# Mutating a minibinder against a bacterial cupin

The target was a bacterial Cupin 2 conserved barrel domain-containing protein.

Target sequence: MLEIIRIPQGKVFIKQTSAGTSEGLLSLDPGQEISGHNKPIFEELEQLRGESIIRIYEETSVIMEKKLMPGDKYTIPMNKTHTHLNPLDSPSVLMWKFHGNAMDIINLLRINYGQ

Starting binder sequence: SKEFFHLGFLNDPEFMKKLGKEAIKYLAAGNLKGLKRKAAELYKEGLKETKEERGLLDKVSDKELEEMAEVLYLNQVSQHKNEEEWAKSLAANQ

Predicted structure:
């Protein structure tokens, strides 16, 4: 069952969530940037439409930057703070999948932005 | 309720039947672009009905519904090898 959560930067689509995996999509409005998580879980991304810039941080410094074009896949390192940026003037859509327990991250979205 | 949308229509047999009928028609015509456009229309219709049922009409613009329908389309196609395989899957559910 697909759930949609409106956030200031766009929309989060949740396809399924469990203690072992969670997956969905992120639609970012033009020019928007959103912070990801810093939990000890793997996150896989696949760009579907538009572009994304993924920035990996240590402290406040960007240590890695990766641009995703449609069809590109990327795995975000565990325990690293990161952001997703839509550099274009049109929506950016990517799939995300957590390998591990991300229910607290998802429930926090529901609490903060759920109706 | 804390949920913005709960998209029950995606599992509705009548919705899937309708989408499957369109897939059969457009596959027979060799017109995947037409099917993509028609599927987007059906997703938007389902989202609009969901919005109306939950009393959220004044909170979601038509443009926002179109954007959400496009994401649903991309999600569906991404689960298949390509658009043609997605279309064949829809037709087979008839």
């Amino acid at each position: 069952m697909l759930e949609i959560i409106r956030i200031p930067q766009g929309k989060v689509f949740i396809k399924q969530t469990s203690a072992g995996t969670s997956e969905g999509l992120l639609s970012l409005d033009p020019g928007q940037e959103i912070s990801g998580h810093n939990k000890p879980i793997f996150e896989e991304l696949e760009q579907l439409r538009g572009e994304s810039i993924i920035r990996i941080y240590e402290e406040t410094s960007v240590i890695m930057e990766k641009k995703l074009m449609p069809g590109d896949k990327y795995t975000i390192p565990m325990n690293k703070t990161h952001t997703h940026l839509n550099p274009l003037d049109s929506p950016s859509v990517l799939m995300w999948k957590f390998h591990g327990n991300a229910m607290d991250i998802i429930n926090l979205l529901r609490i903060n932005y759920g109706q | 309720s804390k949920e913005f949308f709960h998209l029950g229509f995606l599992n509705d047999p009548e919705f899937m039947k309708k989408l499957g009928k369109e897939a059969i028609k457009y596959l027979a015509a060799g017109n995947l672009k037409g099917l993509k456009r028609k599927a987007a229309e059906l997703y938007k219709e389902g989202l609009k009905e969901t919005k109306e049922e939950r009393g959220l009409l004044d909170k979601v613009s038509d443009k926002e519904l179109e954007e959400m329908a496009e994401v649903l389309y991309l999600n569906q196609v991404s689960q298949h090898k390509n658009e043609e395989e997605w279309a064949k899957s829809l037709a087979a559910n008839q």

All structures and binding effects described here came from computation rather than measurement.

## E67Q

Binder residue E67, in helix 3, grazed target K11. Replacing it with glutamine was predicted to be neutral, so the starting design remained the parent sequence. Q67 lightly touched target K11 and P91, and the charge at this position seemed to matter little.

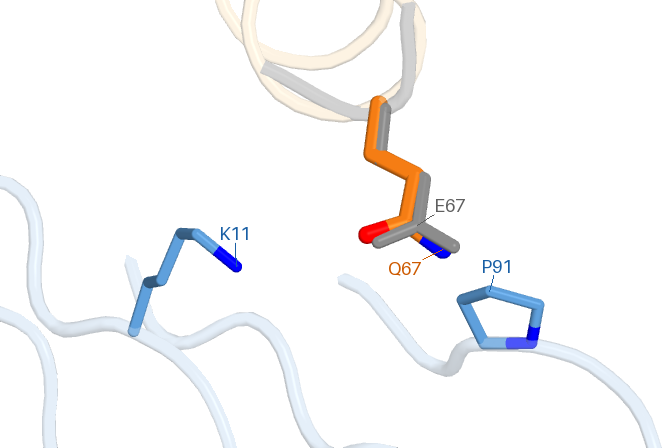
E67Q beside target K11 and P91, with the old side chain in gray, the new one in orange and target residues in blue. The close-ups each come from a single predicted structure, whose polar contacts are dashed; some don't hold up in repeat predictions, and the text doesn't count them.

## E64R

In helix 3, E64 formed salt bridges with target R6 and K11. With arginine in its place, predicted affinity fell sharply. The variant could not be placed reliably on the target, probably because a positive side chain now faced two other positive groups.

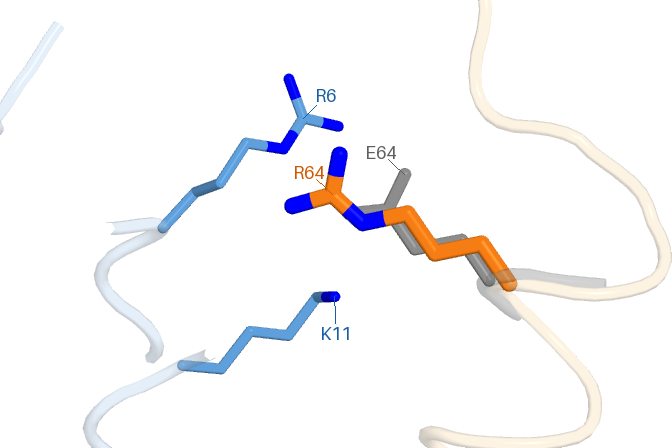
E64R laid onto the parent's pose, with target R6 and K11.

## K2E+L10G

This variant changed two loop residues: K2, which brushed target G114 and Q115, and L10, which rested against target L2. Predicted affinity hardly moved, and neither mutation was kept. Binder E2 packed against target Q115, while G10 had no lasting contact. Both effects may have been small, or they may have cancelled.

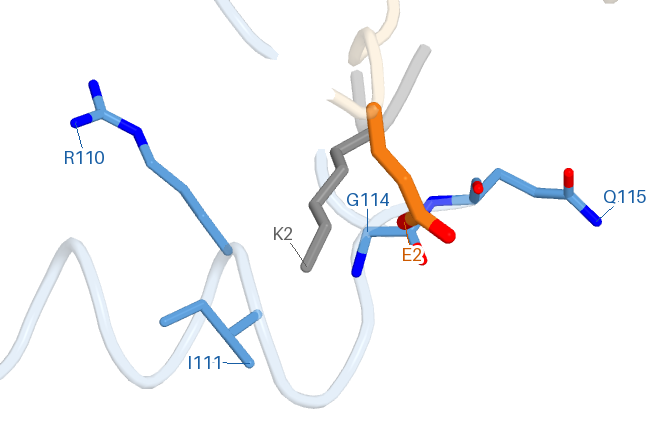
K2E with target R110, I111, G114 and Q115.

## K59R+E64G

Loop residue K59 made a backbone hydrogen bond to target R6, and binder E64 paired with target R6 and K11. Mutating both was predicted to weaken binding, and no dependable binding arrangement emerged. Losing the salt bridges was a plausible cause, as was putting flexible glycine in a helix, but K59R could also have contributed.

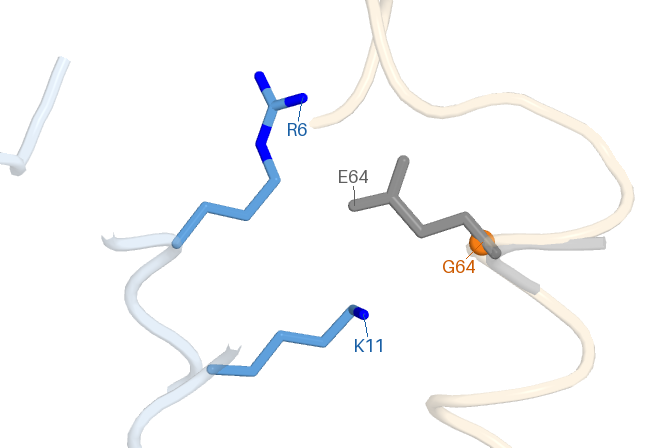
E64G with target R6 and K11.

## L74Y

The helix 3 leucine at position 74 lay against target R49 and V93. Tyrosine there was predicted to be strongly deleterious. The modelled complex became uncertain, suggesting that a long, rigid ring did not fit the space the leucine had filled.

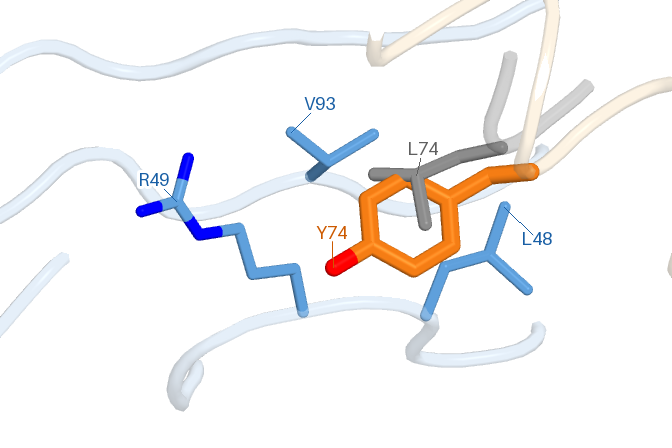
L74Y with target L48, R49 and V93.

## L72Y

Nearby in helix 3, L72 made a nonpolar contact with target L2. The change to tyrosine was predicted to diminish binding. No trustworthy pose was available to explain why, though the extra bulk or the polar hydroxyl may have disturbed the fit between the leucines.

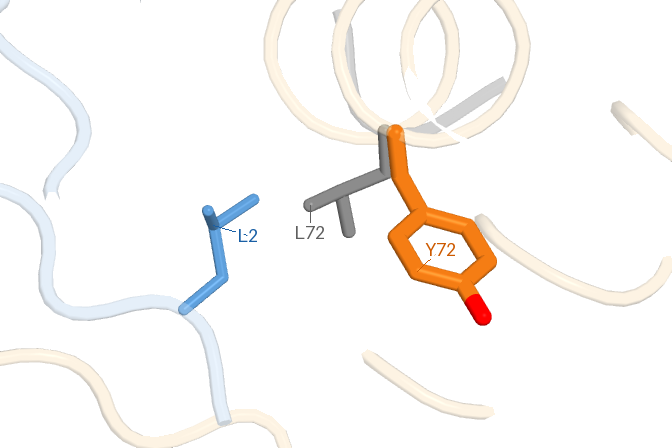
L72Y with target L2.

## L10I+Q79L

The binder's loop residue L10 packed against target L2, while Q79 in helix 3 only just reached target K15. Together, these mutations left predicted affinity about level and were not retained. Both new residues kept the old contacts, as might be expected for the similarly nonpolar isoleucine. Binder F4 and L72 also gained packing with target G114 and F13, respectively, without evident benefit.

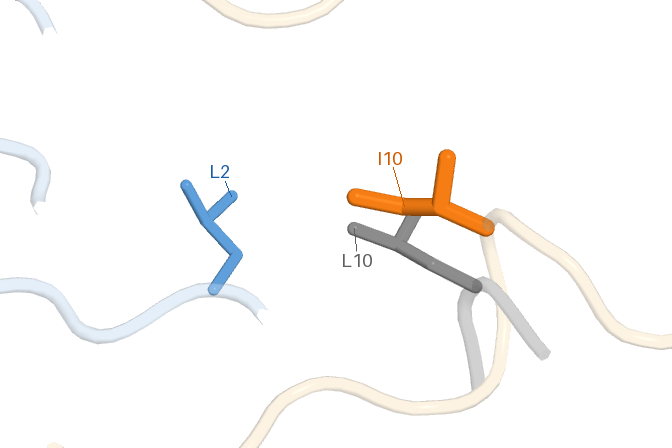
L10I with target L2.

## N75Y

From helix 3, N75 hydrogen-bonded to target K15 and sat against both K15 and L25. Substituting tyrosine was predicted to be neutral, and the parent sequence stood. Y75 kept the packing but not the hydrogen bond, and binder V71 lost touch with target L25. The ring's broader surface may have offset those losses.

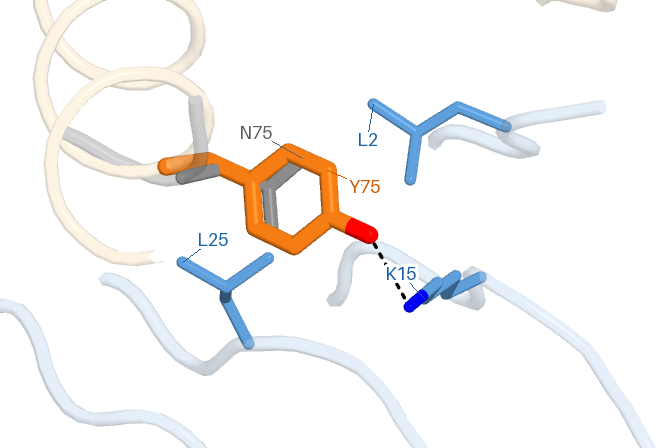
N75Y with target L2, K15 and L25.

## S1A+L56Y

Of these two binder loop residues, S1 had no persistent partner and L56 skimmed target Q115. The pair made no appreciable difference to predicted binding and was dropped. A1 and Y56 each touched target Q115 only lightly, perhaps too lightly to matter, and binder L72 picked up a contact with target F13.

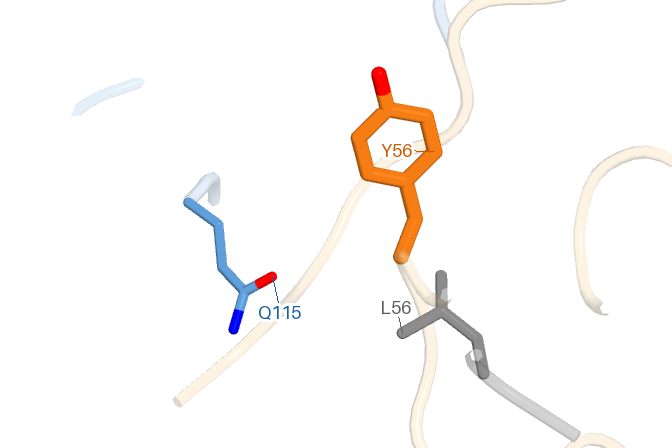
L56Y near target Q115, with the old binder laid onto the new pose.

## E3A

In the binder's N-terminal loop, E3 had just a glancing contact with target Q115. Shortening it to alanine was predicted to strengthen binding, and this variant became the parent sequence.

A3 packed against target R6 and formed a hydrogen bond with it, backbone to backbone. Binder K2 also gained a hydrogen bond to the backbone of target N112, and binder F4 met target G114. A small side chain probably let the two main chains approach more closely, so removing atoms could have created contacts.

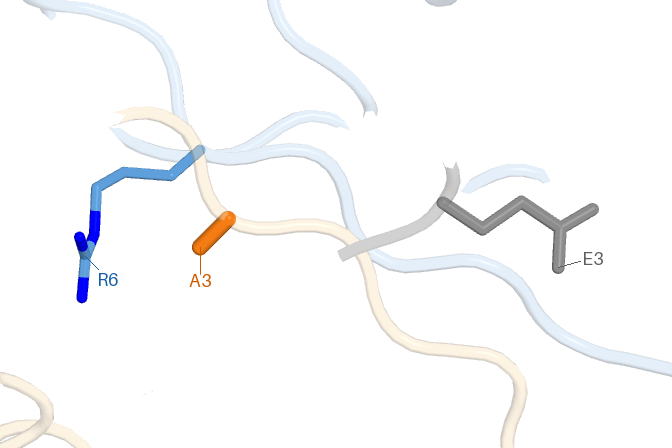
E3A beside target R6, with the old binder laid onto the new pose.

## K36L

K36, in binder helix 2, held its positive charge close to that of target R49. Predicted affinity fell when leucine replaced it. L36 made no stable contact with the target, and the contacts did not explain the decline. Removing an apparent repulsion was no guarantee of improvement.

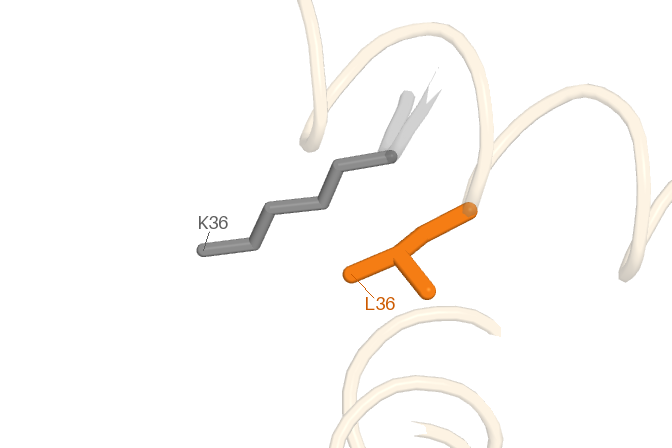
K36L with the old binder laid onto the new pose and no target residue near enough to draw.

## L74H

This variant put histidine in place of L74, the helix 3 residue lying against target R49 and V93. It was predicted to weaken binding greatly. As with tyrosine, the binder had no well-defined placement, which suggested that a flat ring bearing polar atoms was a poor substitute for branched, nonpolar leucine.

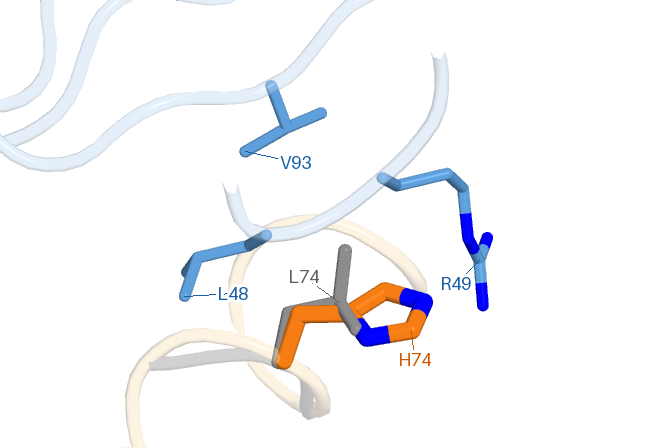
L74H laid onto the parent's pose, with target L48, R49 and V93.

## L74T

The same leucine, with its contacts to target R49 and V93, was next changed to threonine. The mutation was predicted to be deleterious, though less so than either ring.

T74 touched target L48 instead. Binder S78 lost its packing with target M95, while binder S1 gained a hydrogen bond to target R6. Threonine was probably too short and polar to fill the site, and all three substitutions pointed to a preference for leucine's shape and hydrophobicity.

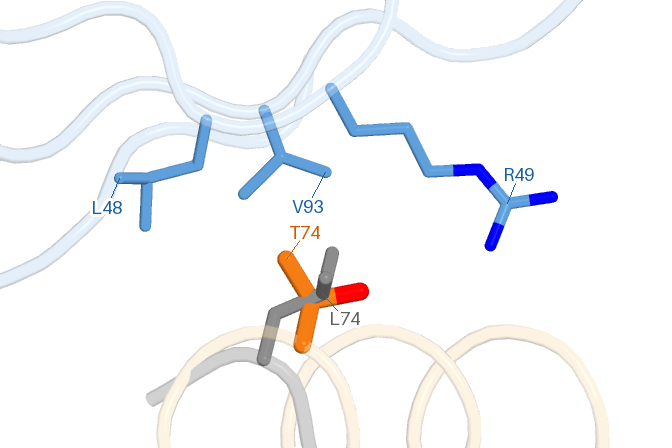
L74T with target L48, R49 and V93.

## E70A

One turn earlier in helix 3, E70 formed a salt bridge with target R49. Alanine there was predicted to diminish binding severely. The complex could no longer be modelled with confidence, consistent with the charge pair helping to anchor the helix.

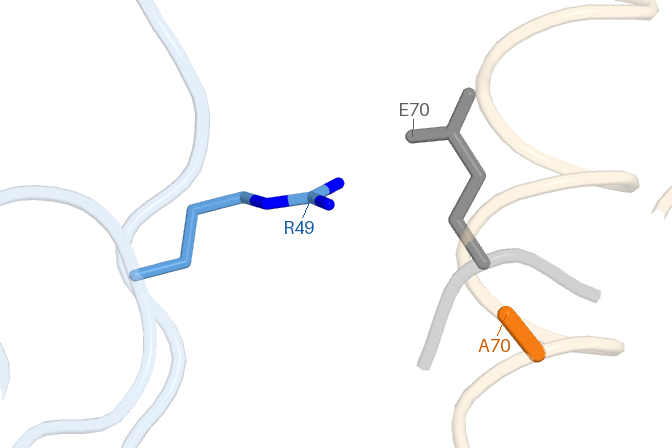
E70A laid onto the parent's pose, with target R49.

## G8A

G8 lay in the loop after binder strand 1 and had no regular contact with the target. With alanine there, predicted affinity rose, and G8A joined E3A in the parent sequence.

A8 found no steady partner in this variant either. Binder K2 lost its hydrogen bond to target N112, and binder L10 its packing with target L2, so contacts did not account for the gain. Alanine allows fewer backbone conformations than glycine and may have steadied the loop.

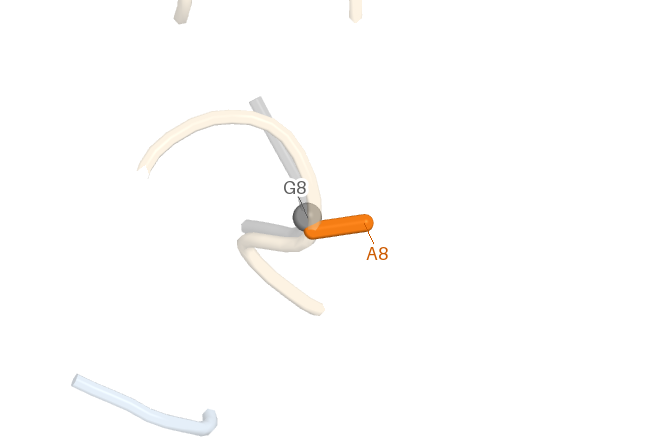
G8A, with no target residue close enough to show.

## K51W

In binder helix 2, K51 made no sustained contact with the target. Tryptophan at this position was predicted to boost binding and was carried forward.

W51 only grazed target R6. Elsewhere, binder A3 gained packing with target Y113 and binder L10 returned to target L2, while binder F5 lost its packing with target I4. The benefit may have been indirect, arising from a shift in the binder's N-terminal segment.

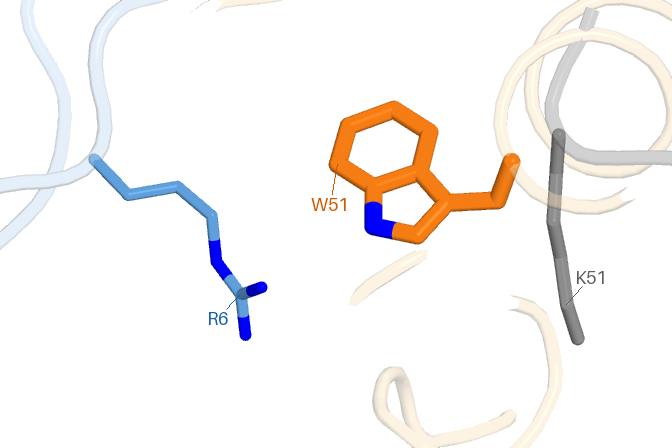
K51W with target R6.

## K2E+H6E

Binder loop residue K2 now brushed target R6 and Q115. H6, in binder strand 1, packed against target M1 and E3 and hydrogen-bonded to the latter. Changing both to glutamate was predicted to be beneficial, and both entered the parent sequence.

Binder E2 made a backbone hydrogen bond to target R6. E6 stayed against target M1 but lost the hydrogen bond and brought a like charge near target E3. An acid at position 2 may have suited the nearby arginine better than lysine did. However, K2E had been neutral alongside L10G, and neither glutamate was tested alone, so the credit belonged to the pair.

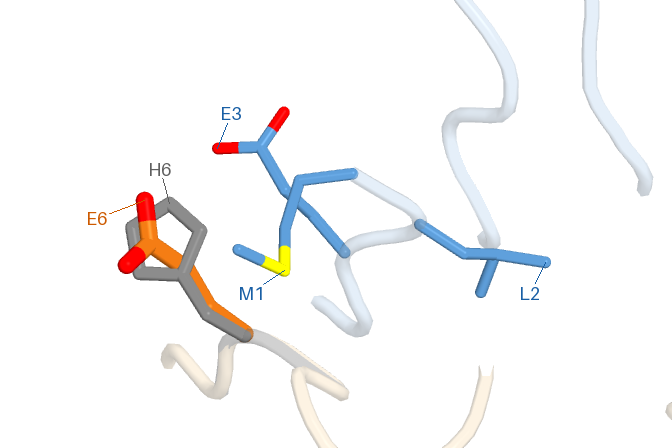
H6E with target M1, L2 and E3.

## E6W

The binder's strand residue E6 lay against target M1, close to the negative charge of target E3. Predicted affinity fell steeply on mutation to tryptophan.

W6 still touched target M1, but binder S1 lost its hydrogen bond and packing with target G114, and binder E2 lost its hydrogen bond to target R6. The large indole may have displaced the N-terminal segment in a way that the smaller histidine and glutamate had not.

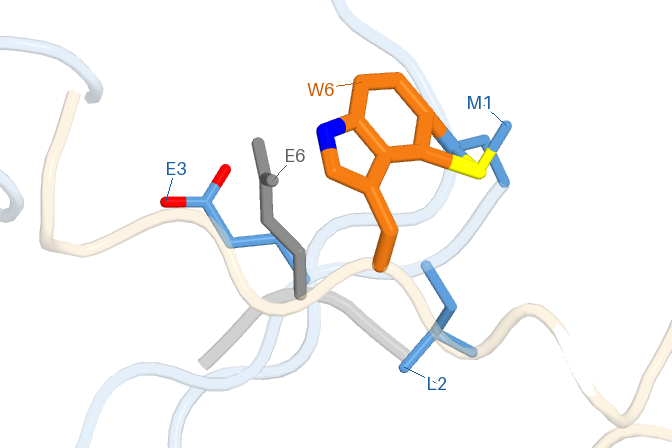
E6W with target M1, L2 and E3.

## E2Y

In the binder's N-terminal loop, E2 made a backbone hydrogen bond to target R6. Exchanging it for tyrosine was predicted to weaken binding, leaving the parent sequence unchanged.

Y2 lost that bond and merely skimmed target G114 and Q115. Binder S1 also let go of target G114, and binder A3 of target Y113. The side chain apparently influenced where the whole terminus lay, even though the original hydrogen bond involved backbone.

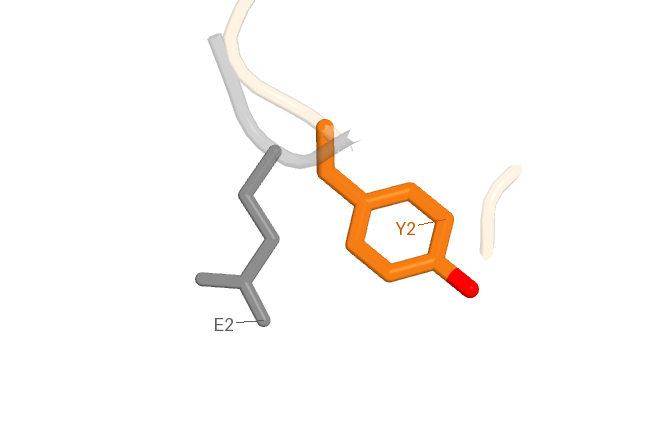
E2Y, with no target residue within drawing range.

## The resulting design

The best design carried K2E+E3A+H6E+G8A+K51W. Its predicted binding was far stronger than that of the starting sequence, and its interface was modelled with confidence.

Final binder sequence: SEAFFELAFLNDPEFMKKLGKEAIKYLAAGNLKGLKRKAAELYKEGLKETWEERGLLDKVSDKELEEMAEVLYLNQVSQHKNEEEWAKSLAANQ

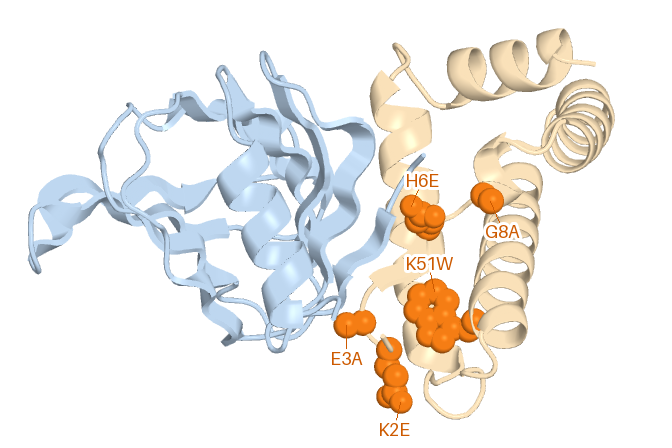
The final complex, with the target in pale blue, the binder in pale orange and side chains that differ from the start as orange spheres.

## What this target wants from a binder

The predictions favored keeping the anchors of binder helix 3: glutamate at 64 for target R6 and K11, glutamate at 70 for target R49, and leucine at 74 against target L48, R49 and V93. Leucine was also preferred to tyrosine at 72, beside target L2 and F13. Binder M68, V71 and S78 added packing but were never mutated, while positions 67 and 75 tolerated the changes tried.

At the binder's N-terminus, the predictions favored close main-chain pairing, with A3, F5 and L7 hydrogen-bonded to the backbone of target R6, I4 and L2, respectively. Alanine suited positions 3 and 8, the latter touching target M1 in the final model. Glutamates at 2 and 6 were favored as a pair, as was tryptophan at 51 despite little direct contact.

The changes to avoid, according to the predictions, were reversing the charge at binder position 64, removing it at 70, putting tyrosine, histidine or threonine at 74, introducing large aromatic residues at 2, 6 or 72, and replacing K36 with leucine.